# Side-chain substitutions in a nanobody directed at a Methanobacterium UspA domain

The target was a UspA domain-containing protein from Methanobacterium: MYEKILLPTDGSENAKRAAEQAFQIGSRSGAEILVLYVVETPRFSGIRSVNKAELKKELEQDVQRVFDEYSHMLTGIIDGGKCRKDVKLDLKFKEGSPADKILKTIDEENIDLVVMGTAGRHGVNRFLLGSVAENTMRSAPCPVLVIR

The starting binder was a nanobody (VHH): QVQLQESGGGTVQPGGSLKLSCSAAPELTINISEMGWFRQAPGQEREFVAGIRWRKGTTYYADSVKGRFTISRDNAMNAVYLQMNSVKAEDTAVYYCAAWVVSNPPDSMTLFLYWGQGTQVTVSS

Computed backbone of the complex, before any changes:
Amino acid sequence: MYEKILLPTDGSENAKRAAEQAFQIGSRSGAEILVLYVVETPRFSGIRSVNKAELKKELEQDVQRVFDEYSHMLTGIIDGGKCRKDVKLDLKFKEGSPADKILKTIDEENIDLVVMGTAGRHGVNRFLLGSVAENTMRSAPCPVLVIR
Amino acid sequence: QVQLQESGGGTVQPGGSLKLSCSAAPELTINISEMGWFRQAPGQEREFVAGIRWRKGTTYYADSVKGRFTISRDNAMNAVYLQMNSVKAEDTAVYYCAAWVVSNPPDSMTLFLYWGQGTQVTVSS
Repeated sequence: MYEKILLPTDGSENAKRAAEQAFQIGSRSGAEILVLYVVETPRFSGIRSVNKAELKKELEQDVQRVFDEYSHMLTGIIDGGKCRKDVKLDLKFKEGSPADKILKTIDEENIDLVVMGTAGRHGVNRFLLGSVAENTMRSAPCPVLVIR
Repeated sequence: QVQLQESGGGTVQPGGSLKLSCSAAPELTINISEMGWFRQAPGQEREFVAGIRWRKGTTYYADSVKGRFTISRDNAMNAVYLQMNSVKAEDTAVYYCAAWVVSNPPDSMTLFLYWGQGTQVTVSS
């Protein structure tokens, strides 16, 4: 039985299928669910001056939207059915390389299952693994469930 | 320190009525997103009964209680109520108040499901 599930997400519609599966698994087992939102460090190099404060505010609003959406999904799953006593959802956001942050989080948070999608922000390719999923599967010290 | 307190449980005859109450501690109320009721009959898992979205007031119910049970809230008392009408033997269970609570520390956001201690409802002839 899993105790702590990592759900890496980029906030996309494609990531929602993985989120739903993670929430179904976590709700049945009573696991804590850690959603890891990794924002790759975008640069407007050479085009114009970047207002870092404005960009940070936009990213924080996007993170809040993802948390609200995933909270709504989890409460809908729990309120519509059977429930274990202990249910907790954490969302943490980090900036950097998704593959690096996922692997670091697995160690730091004692993750015993990763649930993630196969495609990134702009692709739905059920026959090809994304580089983040592939790197995670190769290097993770725990089971990885990939949702196509 | 989270405190959810249920009251109103007891014995009721089939077809009768009973009203359950649940209040939340004041320090919890600013972070509540939803409150509601679950129940657990002997030998079964805890199952959803009714819920109410705290800010919008939208209510929703399990199919097994629609038309018979009504959830309501009192914002001034930080309380929710479950009016149980036309009760059946199948409604016999421990009824748990539940609250979905949001916490927003600086680098994370957290959603918790908190439980009361439960109150017994027994439907018997």

The site joined a helical face of the target, from Val63 to Gly80, to a strand from Val87 to Phe93 and the loop between them. The binder's third complementarity-determining region (CDR3) paired with the strand through backbone hydrogen bonds and rested side chains against the helix, while its framework met the loop. Residues are numbered sequentially along each chain, not by an antibody scheme.

All structures and binding outcomes here came from computation, and none was measured. In each round, a script made substitutions in the template, the best binder so far.

## 1. Positions 53 and 113

Serine in place of Arg53, with phenylalanine in place of Leu113, was predicted to impair binding greatly. Arg53, in CDR2, had hydrogen-bonded to target His72, while Leu113, in CDR3, only grazed target Ile78, Cys83, Lys85 and Val87. Serine may have been too short to reach the helix, but the variant could not be placed reliably, so the cause remained open.

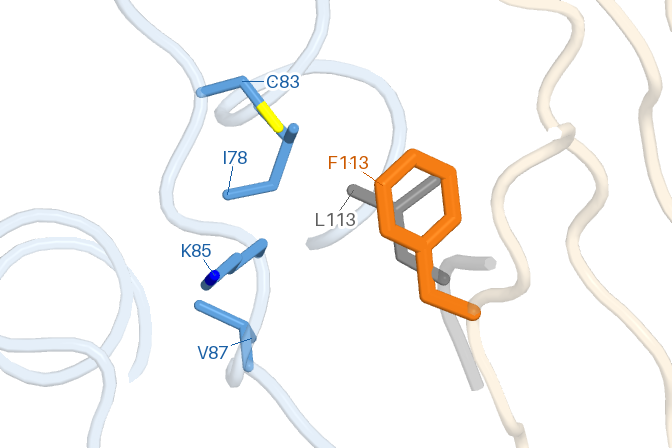
Phenylalanine (orange) in place of Leu113 (gray), beside target Ile78, Cys83, Lys85 and Val87 (blue). Here and below, any dashes link polar atoms that lie close in one sampled model; the description keeps to bonds found in a majority of the models.

## 2. Positions 60, 100 and 108

Tryptophan in place of Tyr60, asparagine in place of Trp100 and leucine in place of Ser108 were together predicted to impair binding severely. Both original aromatic residues had hydrogen-bonded to target Asp79, and Trp100 also covered target Thr75, Ile78 and Val87. Ser108 had rested against target Lys92. No dependable complex emerged, although losing the broad ring at 100 was a plausible cost.

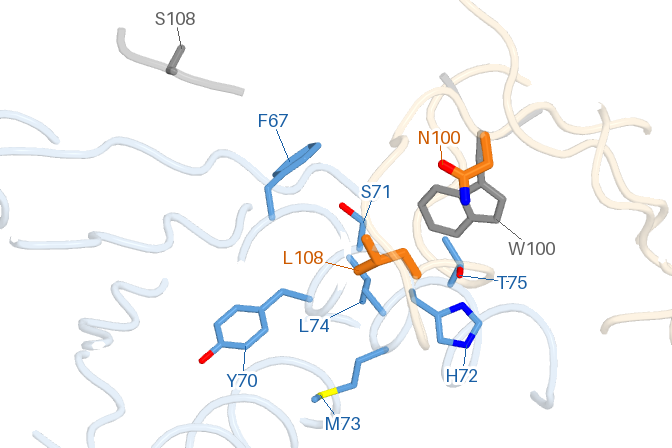
Asparagine in place of Trp100 and leucine in place of Ser108, overlaid on the template's pose near target Phe67, Ser71 and Thr75.

## 3. Positions 34, 108 and 112

This round put aspartate in place of Glu34, aspartate in place of Ser108 and tyrosine in place of Phe112, and was predicted to impair binding markedly. Glu34, in CDR1, had lain near the like charge of target Asp79, while Ser108 and Phe112 touched target Lys92 and Lys88, respectively. With no trustworthy arrangement for the variant, contacts could not explain the loss. The starting design remained the template.

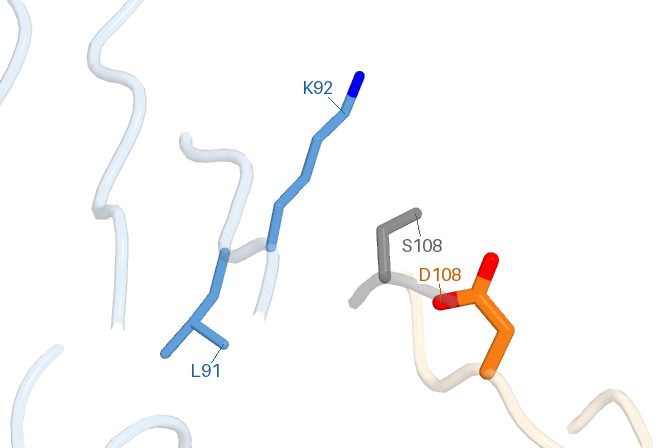
Aspartate in place of Ser108, overlaid on the template's pose beside target Leu91 and Lys92.

## 4. Positions 53, 109 and 112

Lysine in place of Arg53, isoleucine in place of Met109 and tyrosine in place of Phe112 were predicted to improve binding, and all three entered the template. Lys53 gave up the hydrogen bond to target His72. Ile109 no longer reached target Val63, but kept its contacts with Gln64 and Phe67 and its backbone bond to Leu91. Tyr112 added a hydrogen bond to target Lys88.

Elsewhere, binder Asp107 gained a backbone bond to target Phe93, and binder Leu111 met target Phe67. The β-branched isoleucine may have favored a longer strand pairing, though no substitution was tested alone.

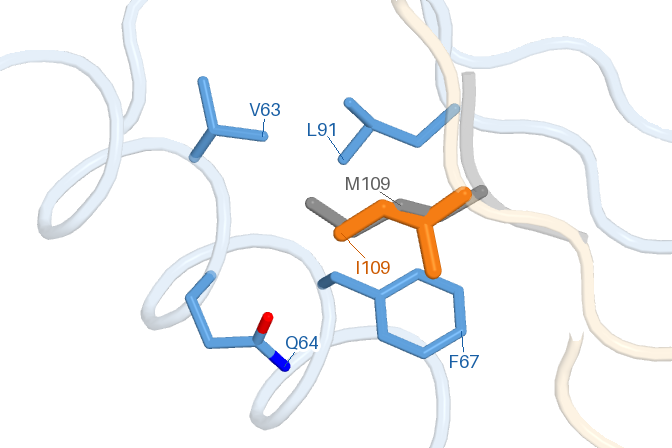
Isoleucine in place of Met109, among target Val63, Gln64, Phe67 and Leu91.

## 5. Positions 107 and 113

Glycine in place of Asp107 and phenylalanine in place of Leu113 were predicted to improve binding, and both were carried forward. Gly107 stopped packing against target Phe93 but kept the backbone bond. Phe113 retained leucine's packing and backbone bond with target Val87 and also reached Ile78, suggesting that the ring better filled the space between strand and helix. Framework contacts with the target loop also shifted.

Phenylalanine had appeared here in round 1, so that loss probably reflected Ser53 or the different template.

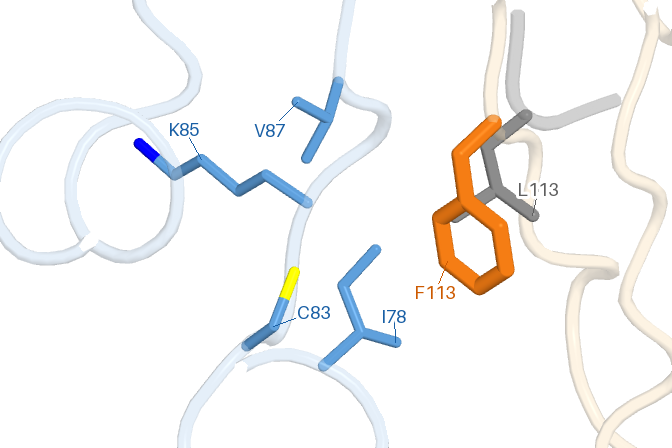
Phenylalanine in place of Leu113, with target Ile78, Cys83, Lys85 and Val87.

## 6. Positions 104 and 114

Threonine in place of Asn104, combined with lysine in place of Tyr114, was predicted to impair binding substantially. Neither residue at 104 made a lasting contact. Lys114 lay against target Asp86, as tyrosine had, and added a salt bridge, while binder Glu45 lost one with target Arg84. These exchanges did not readily explain so large a loss.

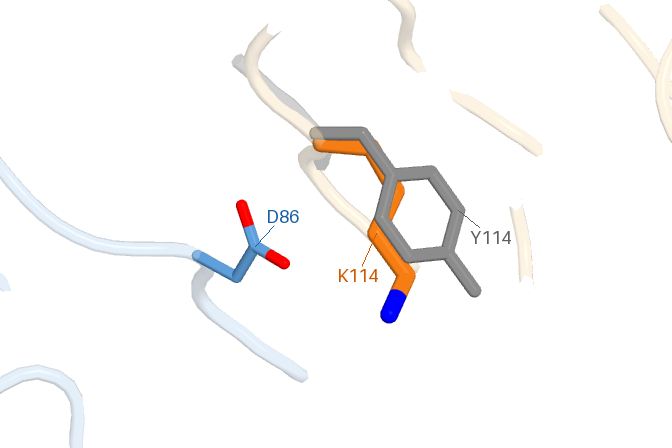
Lysine in place of Tyr114, next to target Asp86.

## 7. Positions 29 and 34

Two CDR1 substitutions, glycine in place of Thr29 and lysine in place of Glu34, were predicted to improve binding and joined the template. Neither original residue had steadily contacted the target in the preceding template. Gly29 likewise made no steady contact, and Lys34 only brushed target Thr75. Direct contacts thus explained little, although a positive charge may have suited the neighborhood of target Asp79.

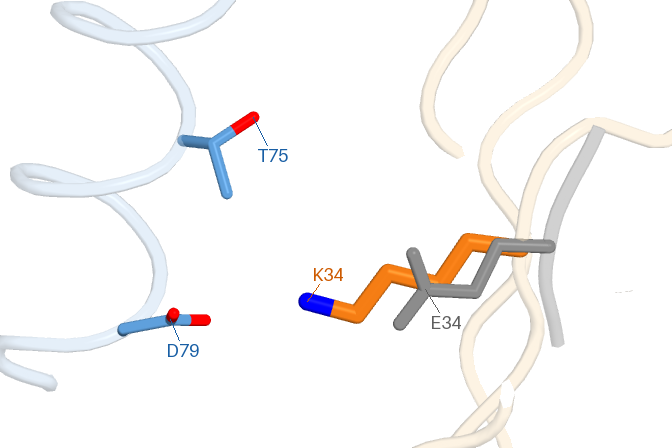
Lysine in place of Glu34, near target Thr75 and Asp79.

## 8. Positions 108 and 113

Putting glutamine in place of Ser108 and tyrosine in place of Phe113 was predicted to impair binding sharply. Gln108 still touched target Lys92 but lacked the hydrogen bond that serine now made to Asp90. Tyr113 kept its contact with target Ile78 and its backbone bond to Val87, yet no longer packed against that valine. Glutamine may have been too long, or the added hydroxyl unsuited to a nonpolar patch.

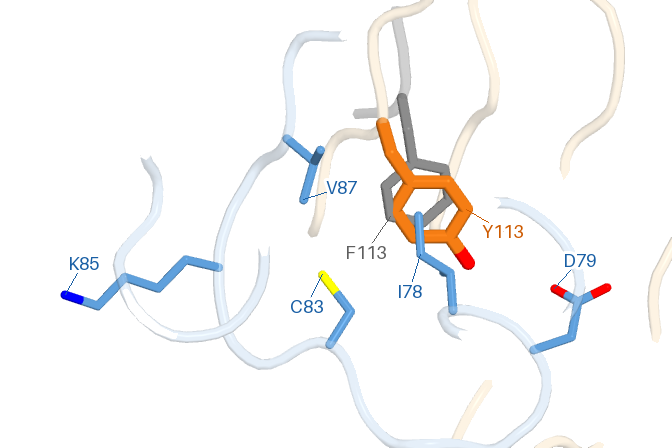
Tyrosine in place of Phe113, with target Ile78, Asp79 and Val87.

## 9. Positions 109 and 113

Arginine in place of Ile109 and leucine in place of Phe113 were predicted to impair binding greatly. Arg109 formed a salt bridge with target Glu60 and a hydrogen bond with Gln64, while still engaging Phe67 and Leu91. Leu113 kept only its backbone bond, losing the packing against target Ile78 and Val87. The new polar contacts apparently could not make up for a poorer hydrophobic fit.

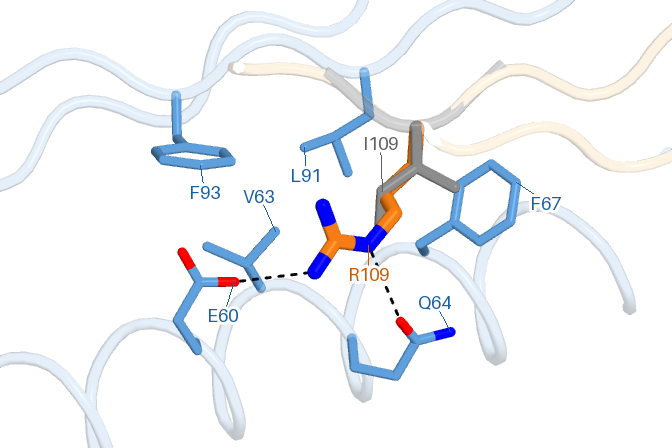
Arginine in place of Ile109, among target Glu60, Gln64, Phe67 and Leu91.

## 10. Positions 112 and 114

The next pair, histidine in place of Tyr112 and phenylalanine in place of Tyr114, was predicted to impair binding severely. Residue 112 switched from target Lys88 to Asp90, with which it formed a hydrogen bond, and residue 114 lost steady contact with target Asp86. The backbone bond from binder Gly107 to target Phe93 also disappeared, suggesting a looser seating of CDR3.

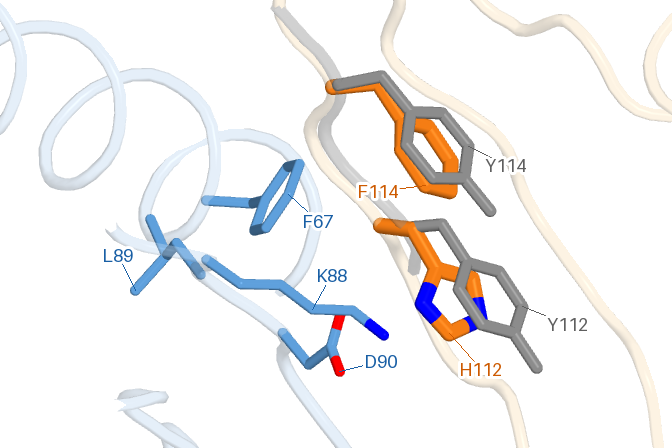
Histidine in place of Tyr112 and phenylalanine in place of Tyr114, with the template overlaid on the new pose near target Lys88, Leu89 and Asp90.

## 11. Positions 100 and 109

Isoleucine in place of Trp100, alongside tyrosine in place of Ile109, was predicted to impair binding markedly. Ile100 still touched target Thr75, but its side chain could not supply tryptophan's hydrogen bond. Tyr109 added packing against target Val63 and Leu91, yet binder Gly107 lost its backbone bond and binder Phe113 its packing against target Val87. Extra bulk at 109 may have disturbed the pairing.

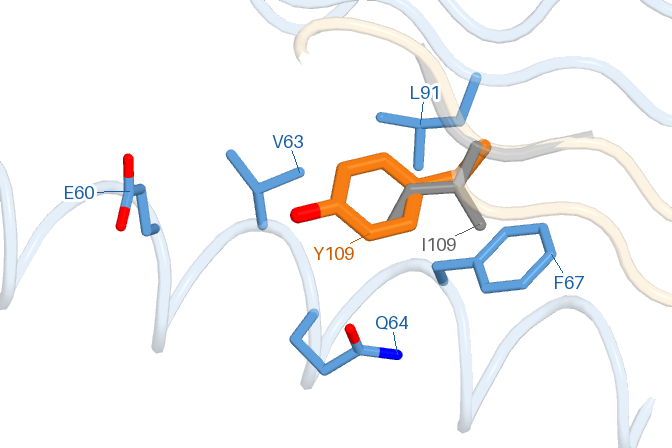
Tyrosine in place of Ile109, beside target Val63, Gln64, Phe67 and Leu91.

## 12. Positions 111 and 114

Glutamate in place of Leu111 and glycine in place of Tyr114 were predicted to impair binding substantially. Glu111 kept the contact with target Phe67 and the backbone bond to Leu89, and exchanged packing against Ser71 for a hydrogen bond. Gly114 scarcely reached target Asp86, where tyrosine had rested. Likely costs were a charge in largely nonpolar surroundings and a more flexible backbone.

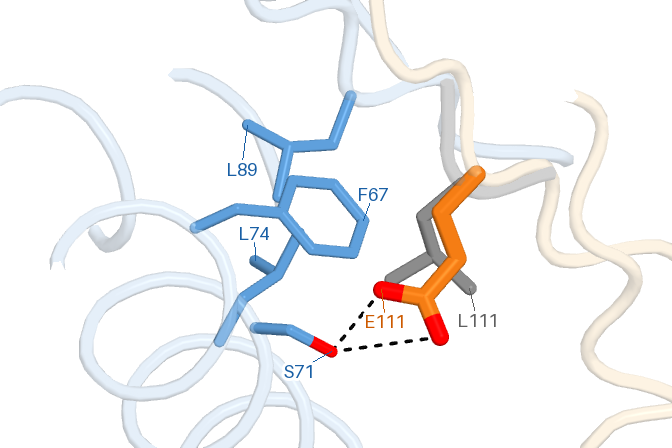
Glutamate in place of Leu111, among target Phe67, Ser71, Leu74 and Leu89.

## 13. Positions 107, 113 and 114

Together, leucine in place of Gly107, valine in place of Phe113 and histidine in place of Tyr114 were predicted to impair binding sharply. Leu107 gained packing against target Leu59, Glu60, Val63 and Phe93. However, Val113 lost packing against target Val87, and His114 traded packing against target Asp86 for a hydrogen bond. The two larger rings may have mattered more than the surface added at 107.

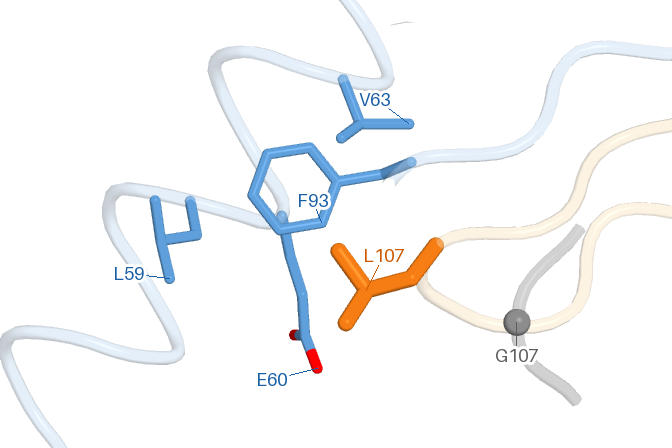
Leucine in place of Gly107, with target Leu59, Glu60, Val63 and Phe93.

## 14. Positions 112 and 114

Introducing proline in place of Tyr112 and histidine in place of Tyr114 was predicted to impair binding greatly. The tyrosines had lain against target Lys88 and Asp86, and no reliable complex was obtained without them. Proline restricts the backbone and lacks an amide hydrogen, so it may have distorted the CDR3 strand.

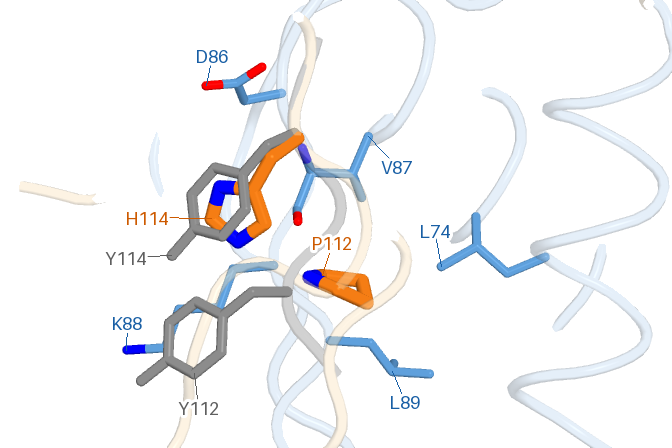
Proline in place of Tyr112 and histidine in place of Tyr114, overlaid on the template's pose near target Asp86, Val87 and Lys88.

## 15. Positions 108 and 110

Aspartate in place of Ser108 and asparagine in place of Thr110 were predicted to impair binding severely. Both original residues had hydrogen-bonded to target Asp90. The variant's position on the target was uncertain, but repulsion between binder Asp108 and target Asp90 would fit both this result and round 3.

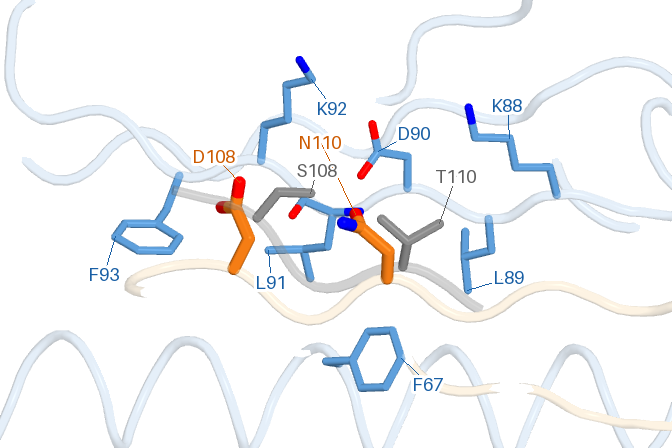
Aspartate in place of Ser108 and asparagine in place of Thr110, overlaid on the template's pose near target Lys88, Asp90 and Lys92.

## The resulting design

The best design arose in round 7 and was predicted to bind far better than the start. It carried Gly29, Lys34, Lys53, Gly107, Ile109, Tyr112 and Phe113.

Its sequence was: QVQLQESGGGTVQPGGSLKLSCSAAPELGINISKMGWFRQAPGQEREFVAGIKWRKGTTYYADSVKGRFTISRDNAMNAVYLQMNSVKAEDTAVYYCAAWVVSNPPGSITLYFYWGQGTQVTVSS

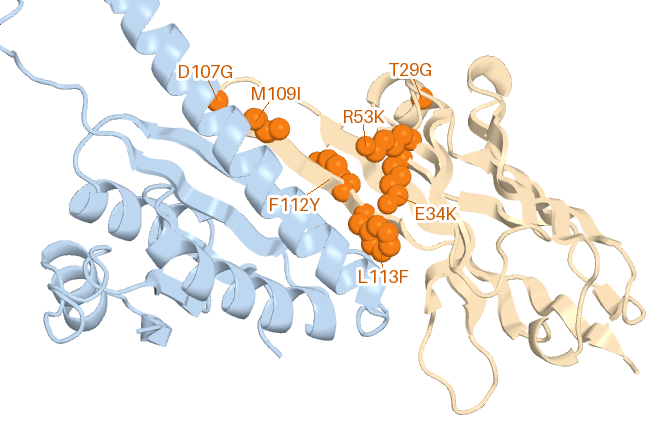
The whole complex, with the target in pale blue, the binder in pale orange and the substituted side chains as orange spheres.

The predictions favored a CDR3 that extended the target's sheet, with binder positions 107, 109, 111 and 113 bonded through the backbone to target Phe93, Leu91, Leu89 and Val87, respectively. Because substitutions always came in groups, individual side-chain preferences remained inferences.

Toward the helix, the favored residues were hydrophobic: Ile109 and Leu111 against target Phe67, Phe113 across target Ile78 and Val87, and Trp100 on target Thr75, where it also formed a hydrogen bond. Glycine sufficed at 107. On the strand's other face, the predictions favored small hydroxyl residues at 108 and 110 for target Asp90, and tyrosines at 112 and 114 against target Lys88 and Asp86. Binder Phe38, Val102 and Trp115 also supported the interface but were never varied.

The predictions disfavored variants with an acid at 108, charge at 109 or 111, a bulky ring at 109, proline at 112, or replacements for Trp100, Phe113 or Tyr114. An added salt bridge or broader packing at one position did not ensure better predicted binding, which seemed to depend on the fit of the whole paired strand.